Scientist: The target is a bacterial STAS/SEC14 domain-containing protein: MLTVKRIGENRLDIALQGKLDAMQMRTALDELVMQSAGIEHGLMLYDIVSFHLPSLSAIGVELSRLPAMLKLVKQFDRVAVLTDKQWIKTVSELEGALFPGLTIKAFERHQQDQAEAWLVG

The starting minibinder is: SRFEREAKRKFRNIARLFRELLLQEALENDDLSEEEQQEYIRQLRAIYAEFVGDYLASDDADERIDEREQ

Backbone model:
């Protein structure tokens, strides 16, 4: 399950838990677009509570929505990623480097307080 | 322009890296049988081959990866 929650004017909190199927991915990405409306200089906390191998159809939905998501990401200045998967940390920070004005920083899940402090800092 | 082509190349390389790491995660998945792992890997490779082909033909190539994977 992937949940999206708008916190005030410029922040989104996203939590990923469990395996995603295509319907869940589609719903979550639609919600992300809707909840991002009007955000400028946004902040995002992306909590990967547990990583599960997604269904192949969910990956297809994600890839089909990628152009829209890449435009949306330009609305954000900072993304903090909570994950215990080292390869996700590495890929996340590399992805941030593709976008001028965006910084993605990864933290272990037990470091949520540090991630919060960096995100608003 | 040259900057757009470099961004597209970097984006493609990161997409391929993510695919390879996801394939590795599938091989390490204890909940799948060996047959299920191989089928997942085969289909995942096919999806990414189609994605990379379509994306390289698109003017929006630098927009294609991956914030959602985080």
């Amino acid at each position: 399950m992937l949940t999206v929650k708008r916190i005030g004017e410029n922040r989104l909190d996203i939590a990923l838990q469990g395996k995603l199927d295509a319907m869940q991915m589609r719903t979550a990405l639609d919600e992300l677009v809707m909840q991002s409306a009007g955000i400028e200089h946004g902040l995002m906390l992306y909590d990967i509570v547990s990583f599960h191998l997604p269904s192949l159809s969910a990956i297809g939905v994600e890839l089909s929505r990628l152009p829209a998501m890449l435009k949306l990401v330009k609305q954000f200045d900072r993304v903090a990623v909570l994950t215990d998967k080292q390869w996700i940390k590495t890929v996340s920070e590399l992805e941030g480097a593709l976008f001028p004005g965006l910084t993605i920083k990864a933290f272990e899940r037990h470091q949520q307080d540090q991630a919060e402090a960096w995100l608003v800092g | 322009s040259r900057f757009e082509r470099e961004a597209k190349r970097k984006f493609r390389n990161i997409a391929r890296l993510f695919r390879e790491l996801l394939l590795q995660e599938a091989l390490e998945n204890d909940d799948l049988s060996e047959e299920e792992q191989q089928e997942y890997i085969r289909q995942l490779r096919a999806i990414y081959a189609e994605f990379v082909g379509d994306y390289l033909a698109s003017d929006d190539a630098d927009e294609r990866i991956d914030e959602r994977e985080q």

Colleague: All structures and binding outcomes here are computer predictions, not measurements.

Scientist: What does E63->D do in the binder's third helix?

Colleague: Computed binding stays level. The acidic side chain gets shorter, but neither version can be placed reliably on the target, so the start remains the running best.

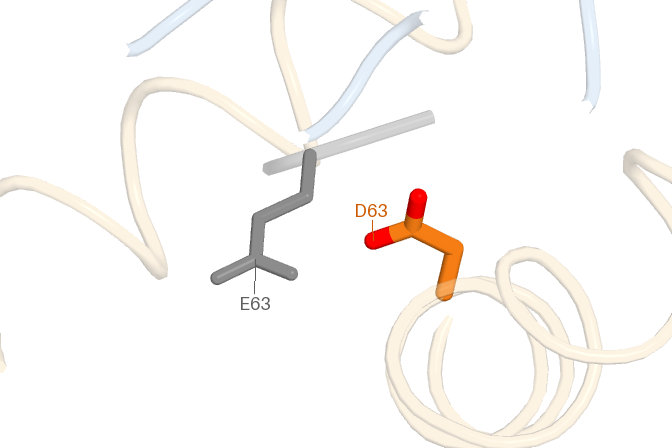
Binder change E63->D, with the old side chain gray and the new one orange; target residues, blue in close-ups, are too distant to appear here. Here and below, any dashes link polar atoms that lie close in one sampled model; only those that persist from model to model count as bonds in the text.

Scientist: And L21->G, in the first helix?

Colleague: A large predicted gain, making this the running best. The binder now takes a defined pose, with G21 just grazing target W87. Removing the side chain probably makes room for that bulky ring.

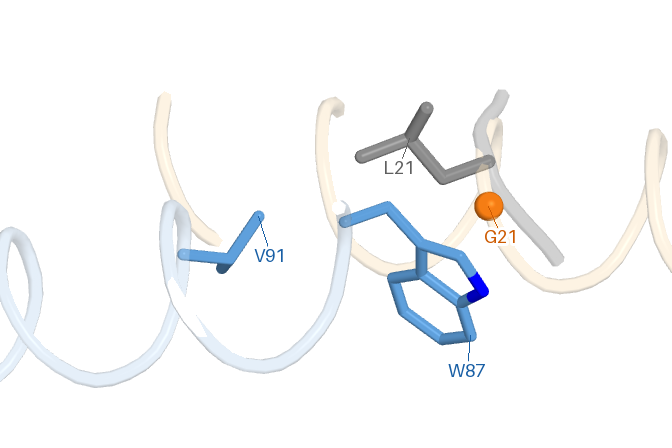
L21->G beside target W87 and V91.

Scientist: What about G21->W at the same spot?

Colleague: It is strongly disfavored by the calculation. The tryptophan lies against target W87 and I88, but binder F18 loses W87 and binder L17 loses target V91. Other contacts form, yet the ring seems to disturb how the helix sits. G21 stays.

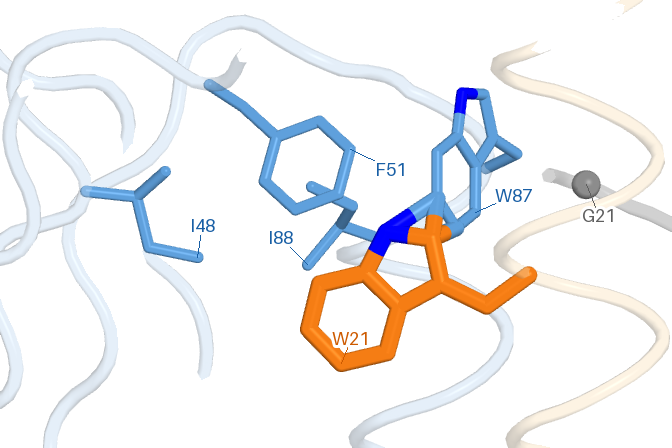
G21->W among target I48, F51, W87 and I88.

Scientist: How does A7->L + E25->K fare, both in the first helix?

Colleague: Computed binding goes down sharply, and the pose becomes uncertain. Binder A7 only brushes target L98, whereas E25 forms a salt bridge with target K85 and a hydrogen bond to W87. A lysine facing K85 plausibly repels it, though the two changes aren't separated.

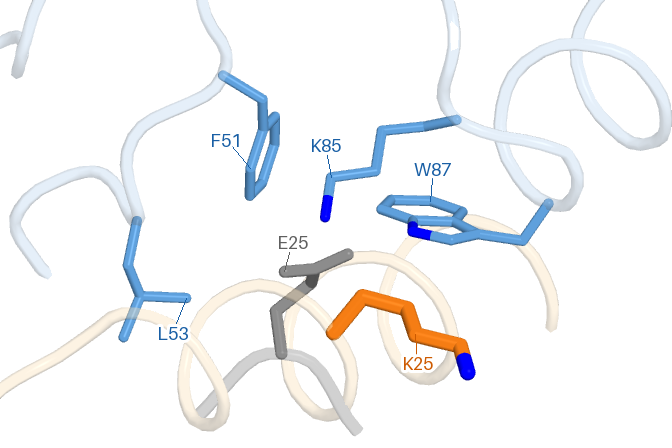
E25->K overlaid on the earlier pose, with target F51, L53, K85 and W87.

Scientist: And L17->F + Y40->R, in the first and second helices?

Colleague: A large predicted loss, again without a dependable pose. In the running best, L17 rests on target V91, while Y40 lies against target L53 and L56 and hydrogen-bonds to the backbone of P54. From this pair alone, either change could be responsible.

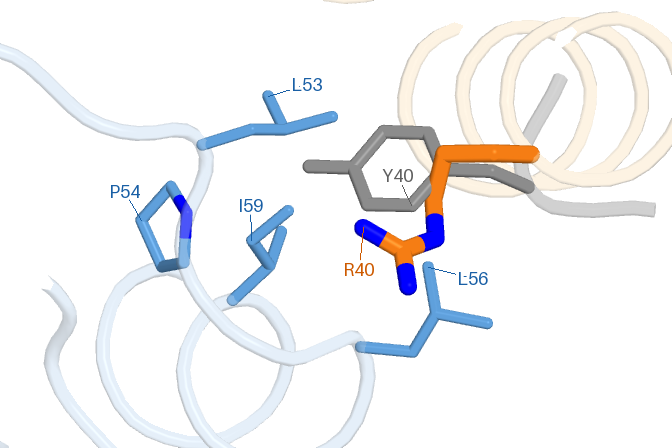
Y40->R from the paired variant, with target L53, P54, L56 and I59.

Scientist: What about L32->W + Y40->S, which involves a binder loop?

Colleague: The predicted effect is negative. W32 meets target L53 more fully than the leucine does, but S40 only skims target P54, L56 and I59. The binder shifts, trading contacts elsewhere. Losing the tyrosine ring may outweigh the added loop contact, but neither change is isolated.

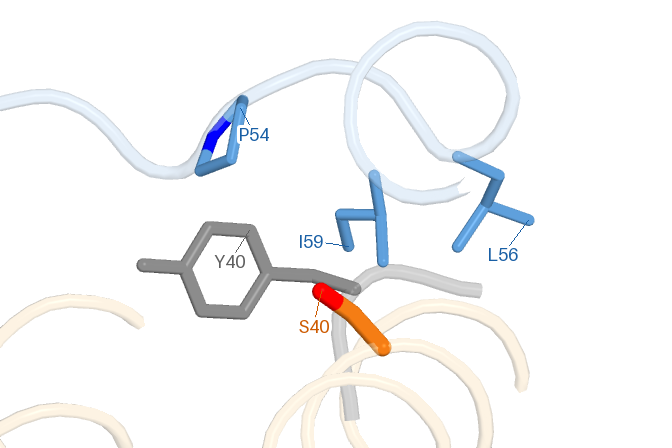
Y40->S near target P54, L56 and I59.

Scientist: And Y40->R by itself?

Colleague: Computed binding falls steeply, and no reliable pose remains. This change is therefore enough to account for the loss in its pairing with L17->F, whose own effect stays unknown. A charged, flexible arginine probably suits the target's leucine patch poorly.

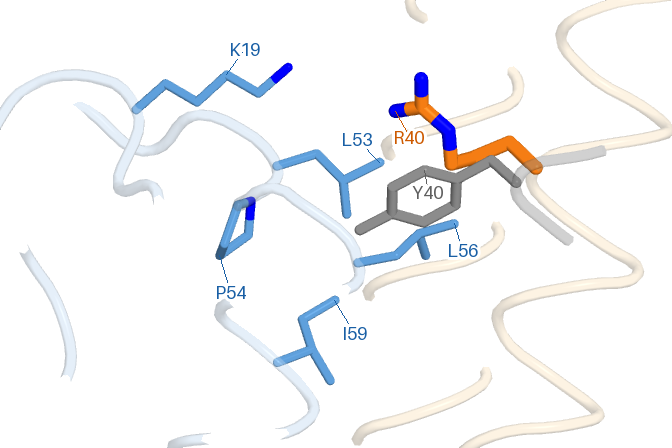
Y40->R alone, with target K19, L53, P54, L56 and I59.

Scientist: What happens with F51->K in the binder's second helix?

Colleague: It is strongly favored by the calculation and joins G21 in the running best. The phenylalanine contacts target L63 and L66; the lysine keeps L63. Binder Y55 now takes up L66, while binder Y48 and F18 reach target I59 and E95, respectively. Lysine's slimmer hydrocarbon stem may preserve some packing while letting its neighbors settle in.

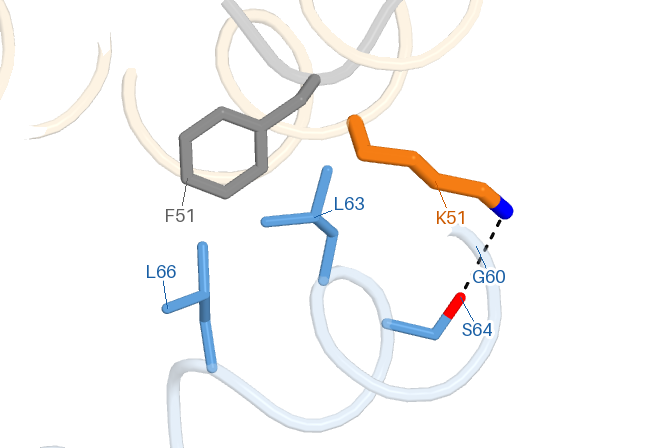
Binder F51->K beside target G60, L63, S64 and L66.

Scientist: Back in the first helix, what does F11->I do?

Colleague: The predicted effect is neutral. F11 spans target L66, L70 and L98; isoleucine retains only L98, which binder K10 also picks up. The ring's longer reach appears dispensable, but the running best keeps F11.

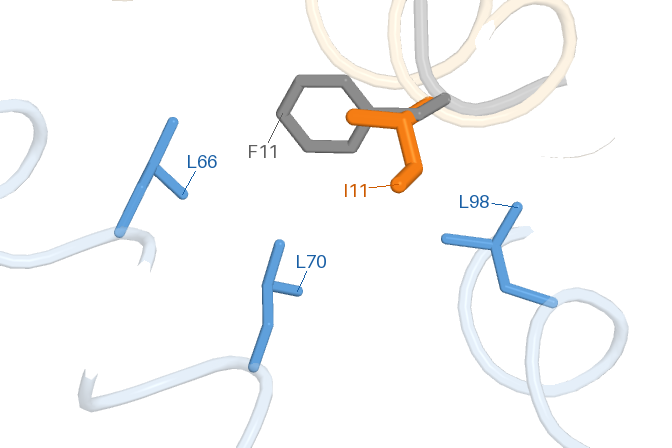
F11->I with target L66, L70 and L98.

Scientist: And D54->A, in the second helix?

Colleague: Computed binding is essentially unchanged. Neither residue makes lasting contact with the target, which likely explains the indifference. The change isn't carried forward.

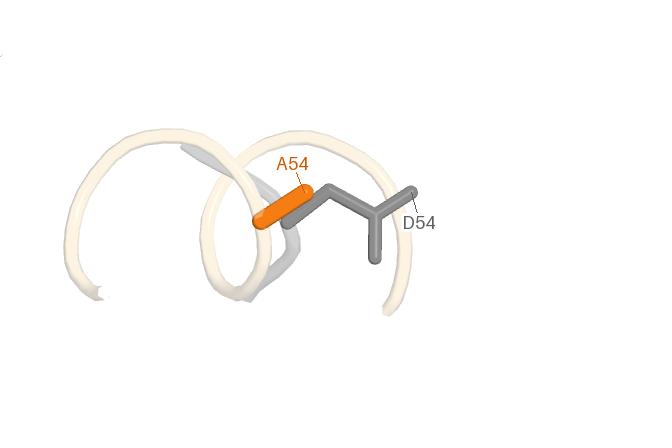
D54->A, with no target residue near enough to show.

Scientist: How about Y40->V?

Colleague: The predicted effect is strongly negative, and the binder's placement becomes uncertain. Valine is hydrophobic, but probably too short to cover target L53 and L56 as tyrosine does. Its branched side chain is also less suited to a helix.

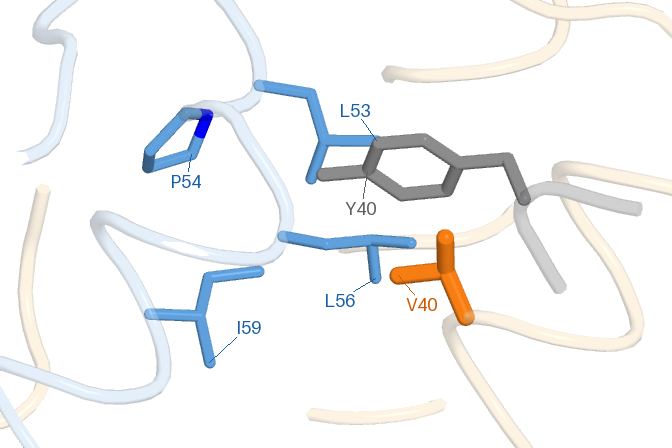
Y40->V with target L53, P54, L56 and I59.

Scientist: What does G21->I give?

Colleague: A large predicted loss. Isoleucine presses against target W87 and V91, and the pose moves: binder I14, F18 and L22 lose target L94, V91 and W87, respectively. New contacts elsewhere apparently don't compensate for a side chain wedged where glycine leaves space.

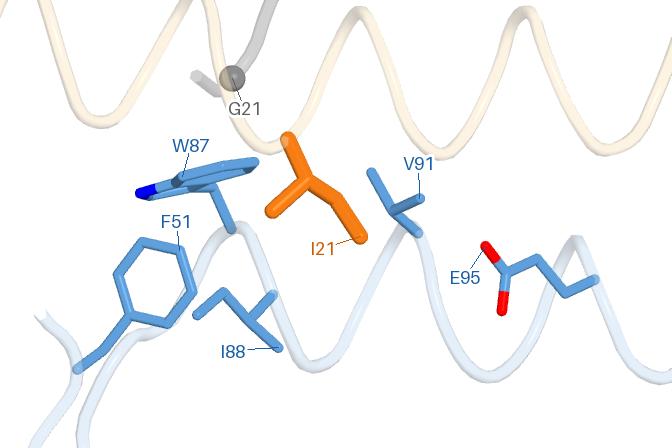
G21->I amid target F51, W87, I88, V91 and E95.

Scientist: And N29->V, in the loop after the first helix?

Colleague: Computed binding goes down. Valine makes fuller contact with target L53, which the asparagine hardly reaches, so the contacts don't explain this result.

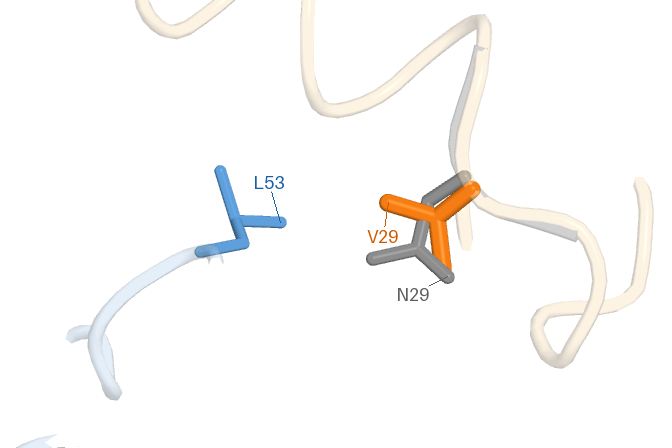
N29->V next to target L53.

Scientist: What about E25->Y?

Colleague: The calculation disfavors it heavily. Tyrosine lies against target F51, L53 and W87 and hydrogen-bonds to the backbone of that F51. But the glutamate's salt bridge to target K85 and hydrogen bond to W87 are gone, and the binder moves. Those polar links may be what holds the helix in register.

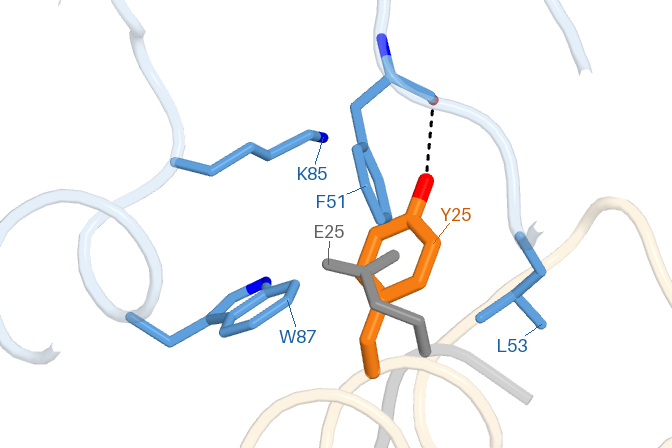
E25->Y with target F51, L53, K85 and W87.

Scientist: And G21->Y?

Colleague: A predicted loss, though milder than with isoleucine. The ring contacts target W87 and V91, while binder L22 loses target F51 and W87. Crowding is again the likely cause, although the penalty doesn't simply track size. The running best still carries just L21->G + F51->K.

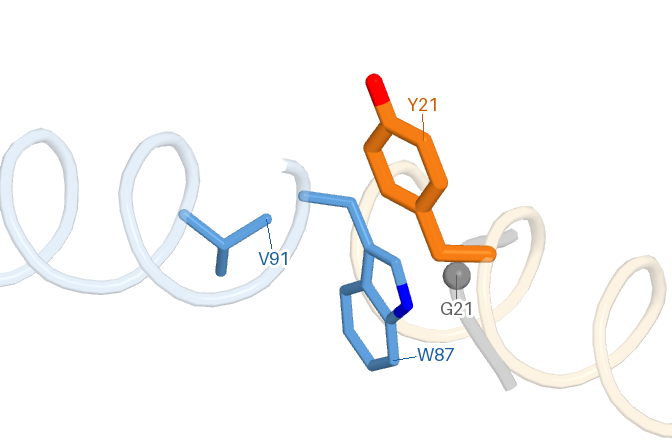
G21->Y beside target W87 and V91.

Scientist: How does R64->L + R68->L fare, in the third helix?

Colleague: The predicted effect is positive, and both enter the running best. Neither arginine engages the target consistently, whereas L64 sits against target L70 and K74, and L68 against target F99. Binder D60 also gains a salt bridge to target K71. Added hydrophobic contact and less positive charge near those lysines could both help, but neither change can be credited alone.

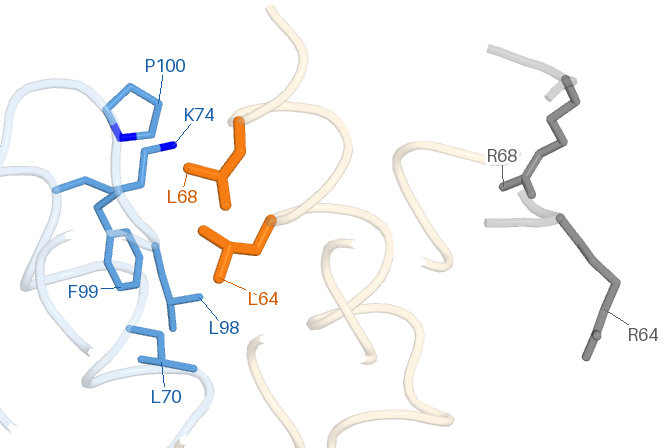
R64->L + R68->L with target L70, K74, L98, F99 and P100.

Scientist: What does Y40->W do?

Colleague: Computed binding holds about steady, so Y40 stays. Tryptophan keeps target L53 and L56 and adds I59, without the hydrogen bond to the P54 backbone. That suggests a large aromatic surface matters more here than the hydroxyl.

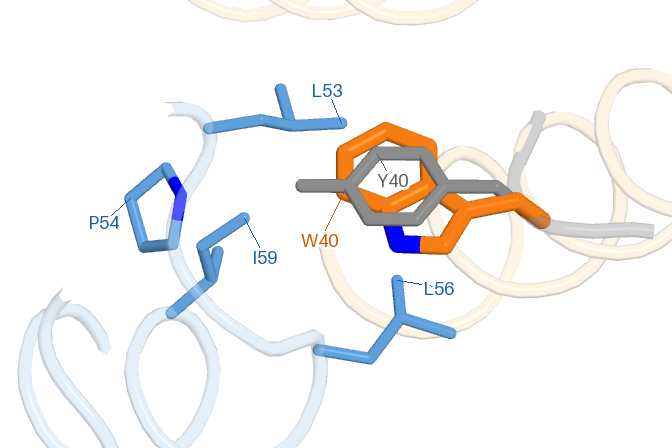
Y40->W with target L53, P54, L56 and I59.

Scientist: Which variant is best overall?

Colleague: The one carrying L21->G + F51->K + R64->L + R68->L, a large predicted gain over the start, with a confidently modelled interface: SRFEREAKRKFRNIARLFREGLLQEALENDDLSEEEQQEYIRQLRAIYAEKVGDYLASDDADELIDELEQ

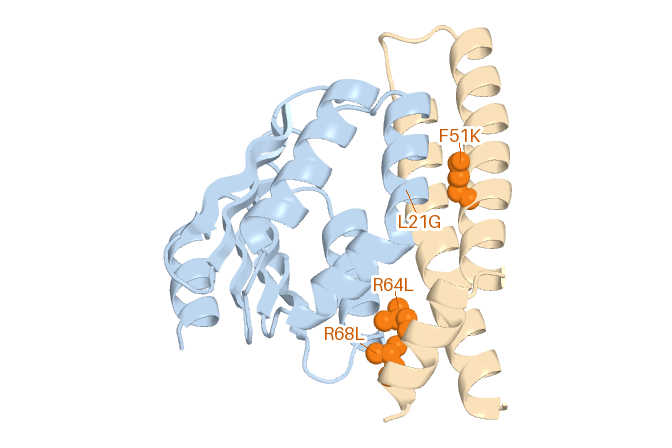
The whole final complex, with the target pale blue, the binder pale orange and side chains that differ from the start as orange spheres.

Scientist: So what does this target want from a binder?

Colleague: The predictions favor broad hydrophobic coverage, supported by acidic residues facing the target's lysines. In the binder's first helix, I14, L17, F18 and L22 cover the target helix running from W87 to L98. Glycine is preferred at binder position 21, opposite target W87, and glutamate at 25, where it links to target K85 and W87. Position 11 accepts phenylalanine or isoleucine.

In the second helix, they favor tyrosine or tryptophan at 40, against target L53 and L56. Lysine is preferred over phenylalanine at binder position 51; in the final model it contacts target L63 and hydrogen-bonds to S64, while binder Y55 covers target L66, P67 and L70. In the third helix, leucines at 64 and 68 are favored as a pair, with binder D60 and E67 forming salt bridges to target K71 and K74.

The calculation disfavors bulky residues at binder position 21, arginine or valine at 40, tyrosine at 25 and valine at 29. Extra contact at a single position is a poor guide: several variants touch the target more at the changed residue, yet their computed binding goes down.